Engineer: The target is a DUF3846 domain-containing protein from Streptomyces.

Target sequence: MPPITIASSDDHRFALIIQPTGAFRLLAWLPVSTPHHALCCDTARPVDLTTTLTLWIDQDAAAYGEKPNRAAHGLIQLYRPAPLPYVGNVVLTGTPDSDGTAAGLSRPQALALIDLYLDTATVGLMPRPRS

Starting antibody Fv, numbered sequentially along each chain: VH: EVQLVQSGAEVKKPGESLKISCKGSGYNVLFHPVGWVRQMPGKGLEWMGMIDMLDGEKYYSEKFKVQVTISADKSISTAYLQWSSLKASDTAMYYCARIGIPSSEDGFYWGQGTLVTVSS VL: DIVMTQTPLSLSVTPGQPASISCRSSQSLVNYQGYSRLHWYLQKPGQSPQLLIYEASNRASGVPDRFSGSGSGTDFTLKISRVEAEDVGVYYCMQLLQKAPTFGQGTKVEIK

Analyst: All structures and outcomes here are computed predictions, with no experimental check behind them.

Engineer: What happens with VH I101Y and VL N31G together?

Analyst: VH I101, in CDR-H3, grazes target D48, L49 and R80, while VL N31, in CDR-L1, has no consistent contact. Predicted binding is reduced, so the starting design remains the current lead. The variant cannot be placed reliably on the target, which leaves the cause open.

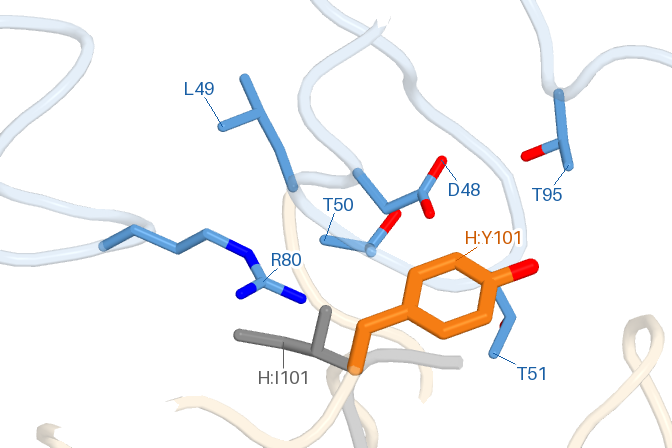
VH I101Y near target D48, L49 and R80, with the old side chain gray, the new one orange and target residues blue. The close-ups each come from a single predicted structure, whose polar contacts are dashed; the text follows the consensus of the predictions, so the two can differ.

Engineer: What about VH P102L, next along that loop?

Analyst: The proline rests against target D48 and T50. Leucine is predicted to destabilize the complex and is dropped. No dependable pose emerges, but proline's compact ring may hold CDR-H3 in a shape that fits this target strand.

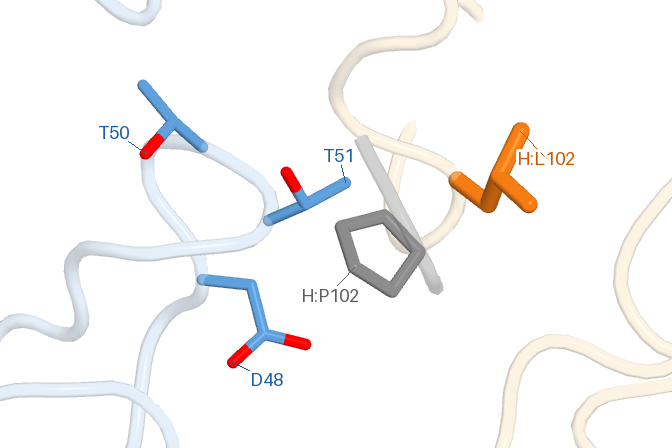
VH P102L beside target D48, T50 and T51.

Engineer: And VH P33E?

Analyst: This CDR-H1 proline only brushes target T50 and T51. The change is predicted to stabilize the complex, and the variant becomes the current lead. Glutamate lies against target T51 and hydrogen bonds to it, probably because a carboxylate suits threonine's hydroxyl as proline cannot. The pose also shifts: VH L54 reaches target L116 and VL Y32 reaches target D48, while VH D52, I99 and P102 lose contacts with target T52, T51 and D48, respectively.

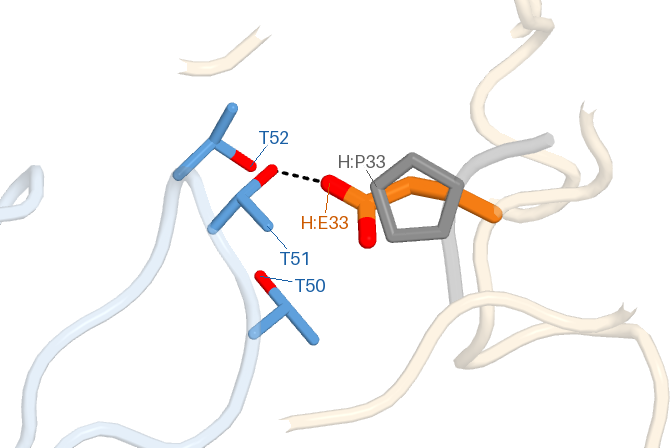
VH P33E with target T50, T51 and T52.

Engineer: How do VH D55N, VH I101K and VL Q98T fare together?

Analyst: VH D55, in CDR-H2, touches target Q109, and VH I101 now sits against target T50. VL Q98, in CDR-L3, has no regular partner. Predicted binding is improved, and all three carry forward.

VH N55 keeps the Q109 contact and VL T98 stays unengaged, but VH K101 hydrogen bonds to the backbone of target L49 and Y79. As the pose shifts, VH E33 gains bonds to target T50 and the T51 backbone, VH E57 bonds to target S106, and VH L54 loses target L113 and L116. Lysine donating to backbone carbonyls is a plausible reason, though this variant does not isolate it.

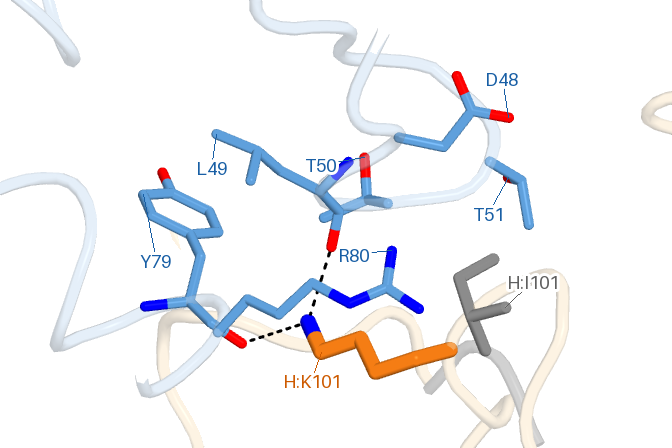
VH I101K among target L49, T50, Y79 and R80.

Engineer: What comes of VH K101F, VH P102G and VL L97F?

Analyst: The lysine makes those backbone bonds, and the proline contacts target D48 and T50 while its own backbone bonds to target R80. VL L97 has no lasting contact. This set is predicted to destabilize the complex and is left out. VH F101 lies against target D48, T50 and T51, VH G102 just reaches target R80, and VL F97 skims target S98. The new packing may not repay the lost hydrogen bonds, and glycine may loosen the loop.

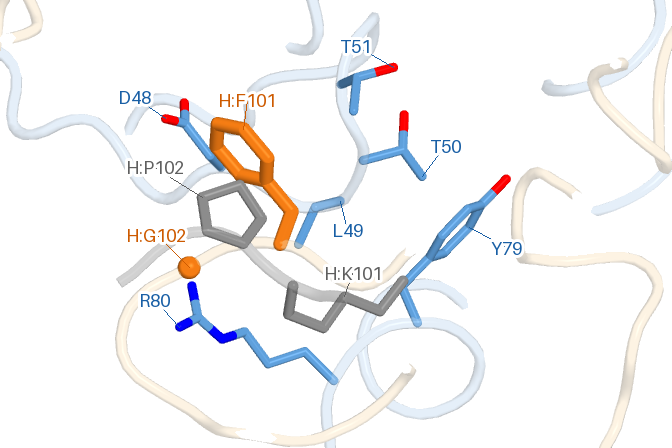
VH K101F and P102G near target D48, T50, T51 and R80.

Engineer: What does VH L54S do?

Analyst: This CDR-H2 leucine sits against A112 in a target helix. With serine, predicted binding is reduced, so leucine stays. Serine scarcely reaches A112, and the bonds from VH K101 to target L49 and VH P102 to target R80 disappear. A larger nonpolar side chain here probably helps seat the whole binder.

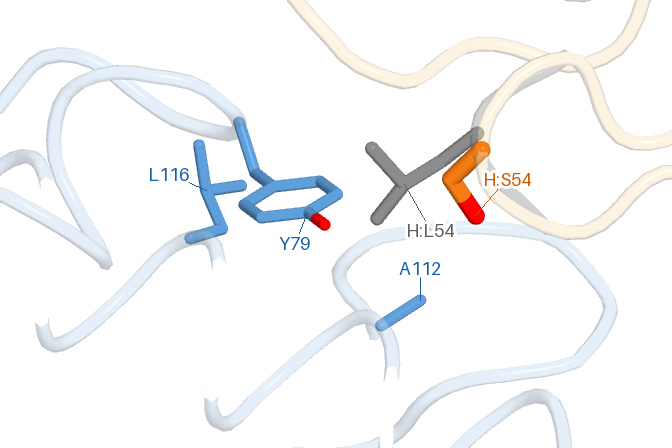
VH L54S with target Y79, A112 and L116.

Engineer: How about VH N28I with VH F31E?

Analyst: Both are in CDR-H1, where N28 grazes target L78 and F31 nestles against target L78, Y79 and L116. Predicted binding is greatly reduced, and the current lead stands. Neither new residue holds a contact, the pose moves, and the same CDR-H3 bonds to target L49 and R80 are lost. A charge facing a hydrophobic patch is the likely problem, although VH N28I may contribute.

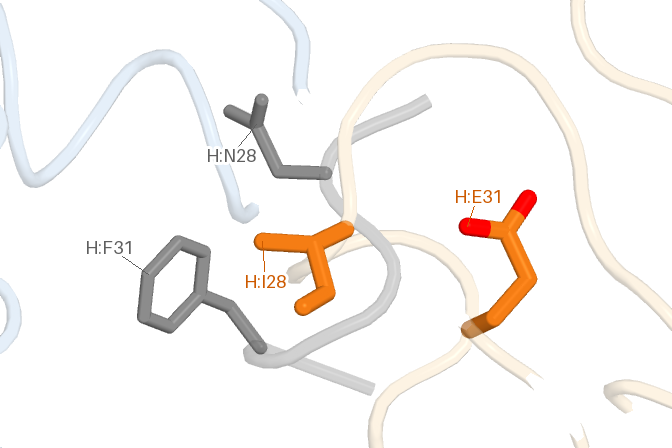
VH F31E and N28I, with the old binder laid onto the new pose and no target residue close enough to draw.

Engineer: And VH E33W?

Analyst: In the current lead, this glutamate hydrogen bonds to the side chains of target T50, T51 and T52, and to the backbone of the latter two. Tryptophan is predicted to destabilize the complex severely and is discarded. There is no trustworthy pose, but a bulky ring presumably cannot replace a carboxylate accepting bonds from clustered donors.

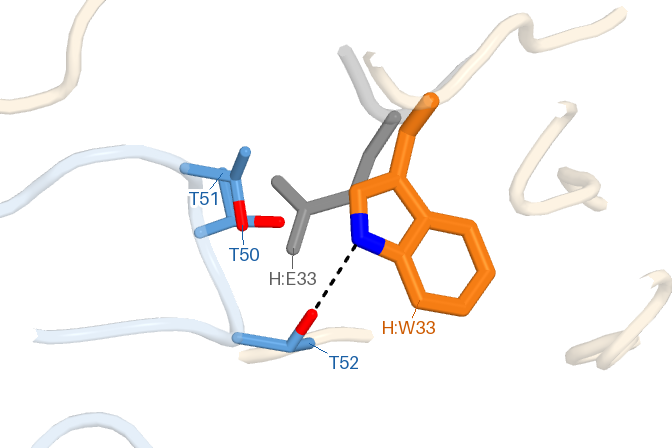
VH E33W beside target T50, T51 and T52.

Engineer: What about combining VH E33D, VH K101E and VL Y32N?

Analyst: VH E33 holds that threonine cluster, and VH K101 bonds to the target backbone. VL Y32, in CDR-L1, contacts target P46, D48, P96 and G100, with a hydrogen bond to D48. Predicted binding is sharply reduced, so none is kept, and the variant's placement is uncertain. Aspartate may be too short, glutamate cannot donate to carbonyls, and asparagine lacks tyrosine's broad ring, but their shares cannot be separated.

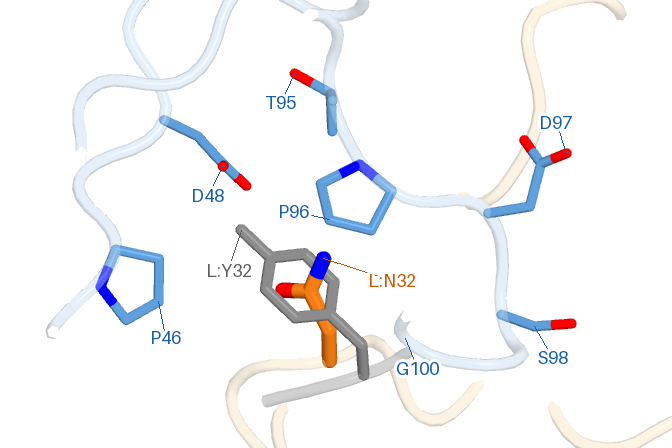
VL Y32N, with the variant laid onto the earlier design's pose, near target P46, D48, P96 and G100.

Engineer: How does VL L96F fare?

Analyst: This CDR-L3 leucine has no persistent contact with the target. Phenylalanine is predicted to stabilize the complex and joins the current lead. It settles against target T51, suggesting that the larger ring fills space that leucine leaves open.

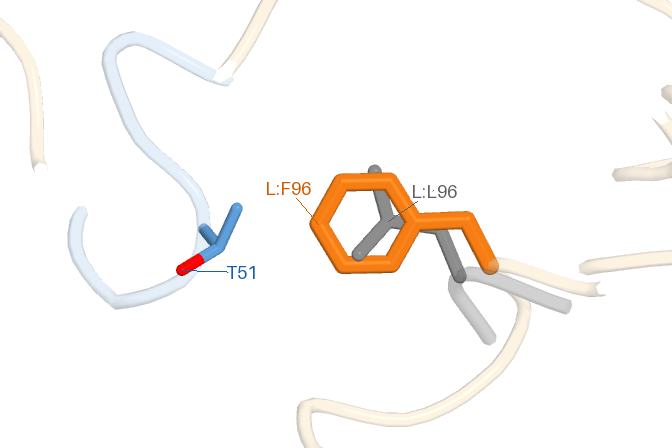
VL L96F next to target T51.

Engineer: What happens with VH K101S alone?

Analyst: The lysine still bonds to the backbone of target L49 and Y79. Predicted binding is reduced, and lysine is retained. Serine makes no consistent contact, and VH P102 loses its bond to target R80. This single change supports a role for lysine itself, probably because it can reach carbonyls too distant for serine.

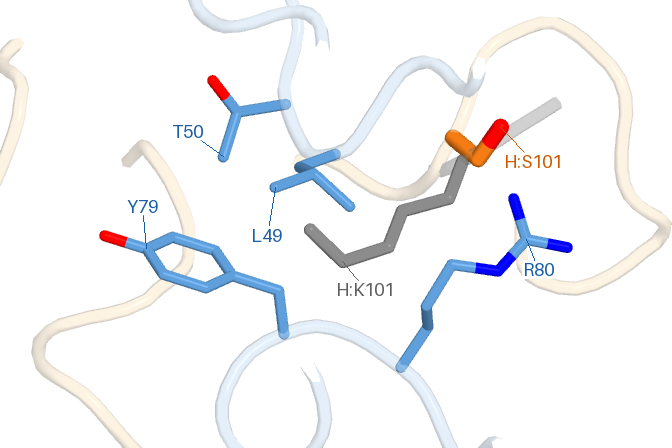
VH K101S with target L49, T50, Y79 and R80.

Engineer: And VH F31L together with VH P102Q?

Analyst: The phenylalanine covers target L78, Y79 and L116, while the proline touches target D48 and bonds through its backbone to target R80. The pair is predicted to destabilize the complex greatly and is set aside. Leucine keeps L78 and Y79 but misses L116, and glutamine touches target D48 and T95 without the R80 bond. VH N28 and K101 also lose bonds to the backbone of target L78 and L49, respectively. Poorer hydrophobic coverage and a looser CDR-H3 could both matter.

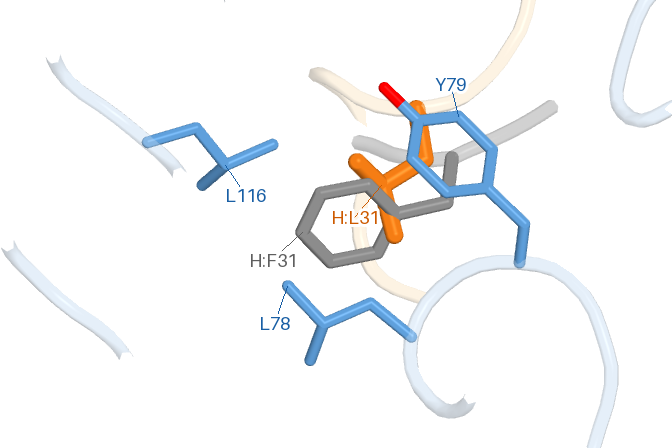
VH F31L beside target L78, Y79 and L116.

Engineer: What if VH E33P restores the starting residue?

Analyst: The glutamate here bonds to target T50 and T51 and to the backbone of T51 and T52. Predicted binding is much reduced, so glutamate stays. Proline only brushes T51, and bonds from VH N28, K101 and P102 to target L78, L49 and R80, respectively, vanish too. The glutamate seems to anchor a pose on which other contacts depend.

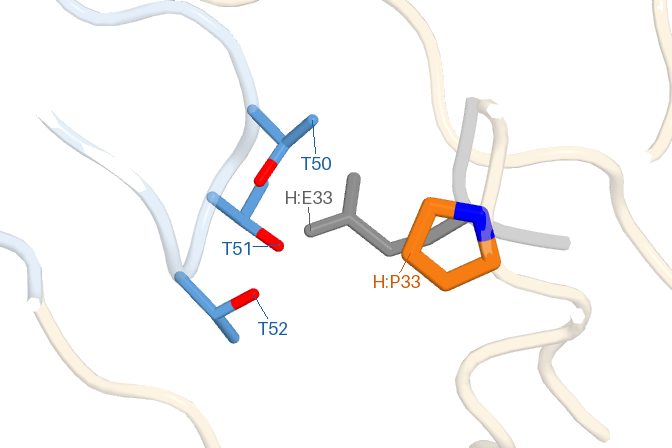
VH E33P near target T50, T51 and T52.

Engineer: What do VH H32Y and VH G100P do together?

Analyst: Neither H32 in CDR-H1 nor G100 in CDR-H3 steadily touches the target. Predicted binding is improved, and both enter the current lead. The tyrosine remains unengaged, the proline grazes target T51, and VH N28 loses its bond to the target L78 backbone. These contacts do not explain the gain. Proline might stiffen CDR-H3 usefully, but either change could be responsible.

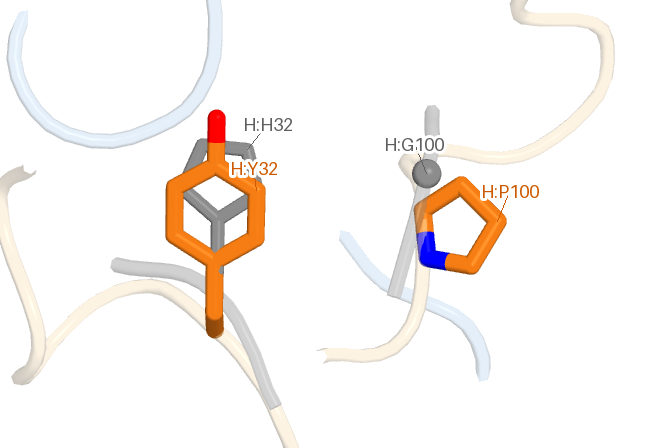
VH G100P and H32Y, with no target residue near enough to draw.

Engineer: How about VH M50H with VL K99Q?

Analyst: VH M50, in CDR-H2, lightly touches target T51 and T52, and VL K99, in CDR-L3, leans on T52. Predicted binding is essentially unchanged, so the current lead is kept. Histidine skims T51, while glutamine keeps the T52 contact and bonds to the side chain and backbone of T51. However, VH E33 loses its bonds to target T50 and T52, so gains and losses may cancel.

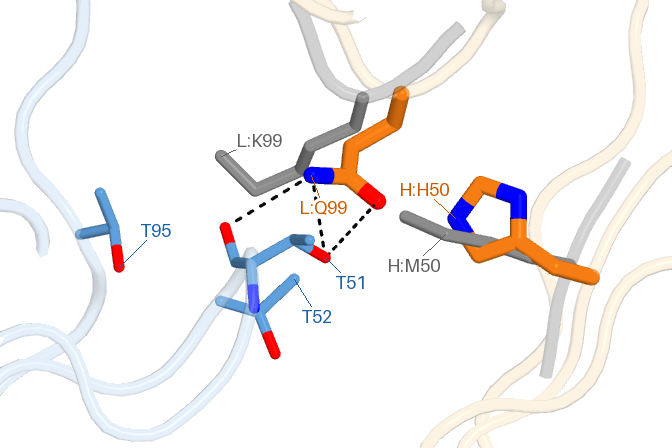
VL K99Q and VH M50H with target T51, T52 and T95.

Engineer: Which design comes out best overall?

Analyst: It carries VH H32Y, P33E, D55N, G100P and I101K, plus VL L96F and Q98T. Predicted binding is greatly improved over the start, and the interface is modelled with confidence.

Its sequence: VH: EVQLVQSGAEVKKPGESLKISCKGSGYNVLFYEVGWVRQMPGKGLEWMGMIDMLNGEKYYSEKFKVQVTISADKSISTAYLQWSSLKASDTAMYYCARIPKPSSEDGFYWGQGTLVTVSS VL: DIVMTQTPLSLSVTPGQPASISCRSSQSLVNYQGYSRLHWYLQKPGQSPQLLIYEASNRASGVPDRFSGSGSGTDFTLKISRVEAEDVGVYYCMQFLTKAPTFGQGTKVEIK

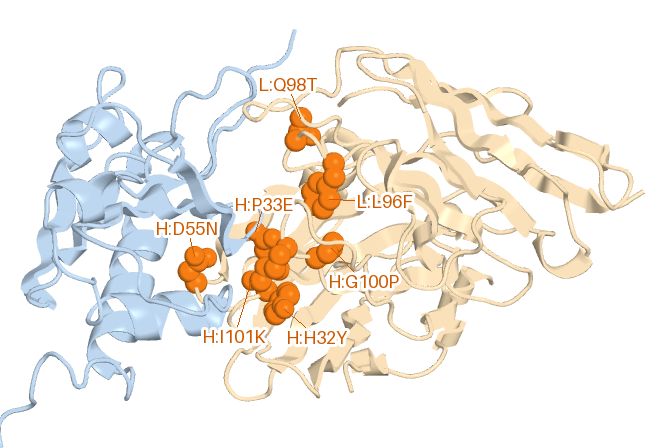
The whole final complex, with the target pale blue, the binder pale orange and side chains that differ from the start as orange spheres.

Engineer: What does this target want from a binder?

Analyst: The predictions favor glutamate at VH 33 to accept hydrogen bonds from target T50, T51 and T52, and a long donor, lysine, at VH 101 for the backbone of target L49 and Y79. Proline at VH 102 fits against target D48 and T50, with its backbone bonded to R80.

Around that polar center, they favor hydrophobic packing: VH F31 on target L78, Y79 and L116, VH L54 on target A112, and VL F96 on target T51. VL Y32 covers target P46, P96 and G100 and bonds to D48, though both it and VH F31 are varied only alongside other changes.

They disfavor proline or tryptophan at VH 33, serine at VH 54 or 101, replacing VH P102, and probably charge at VH 31. Extra hydrogen bonds to the target's threonines appear to offer little if they displace those of VH E33.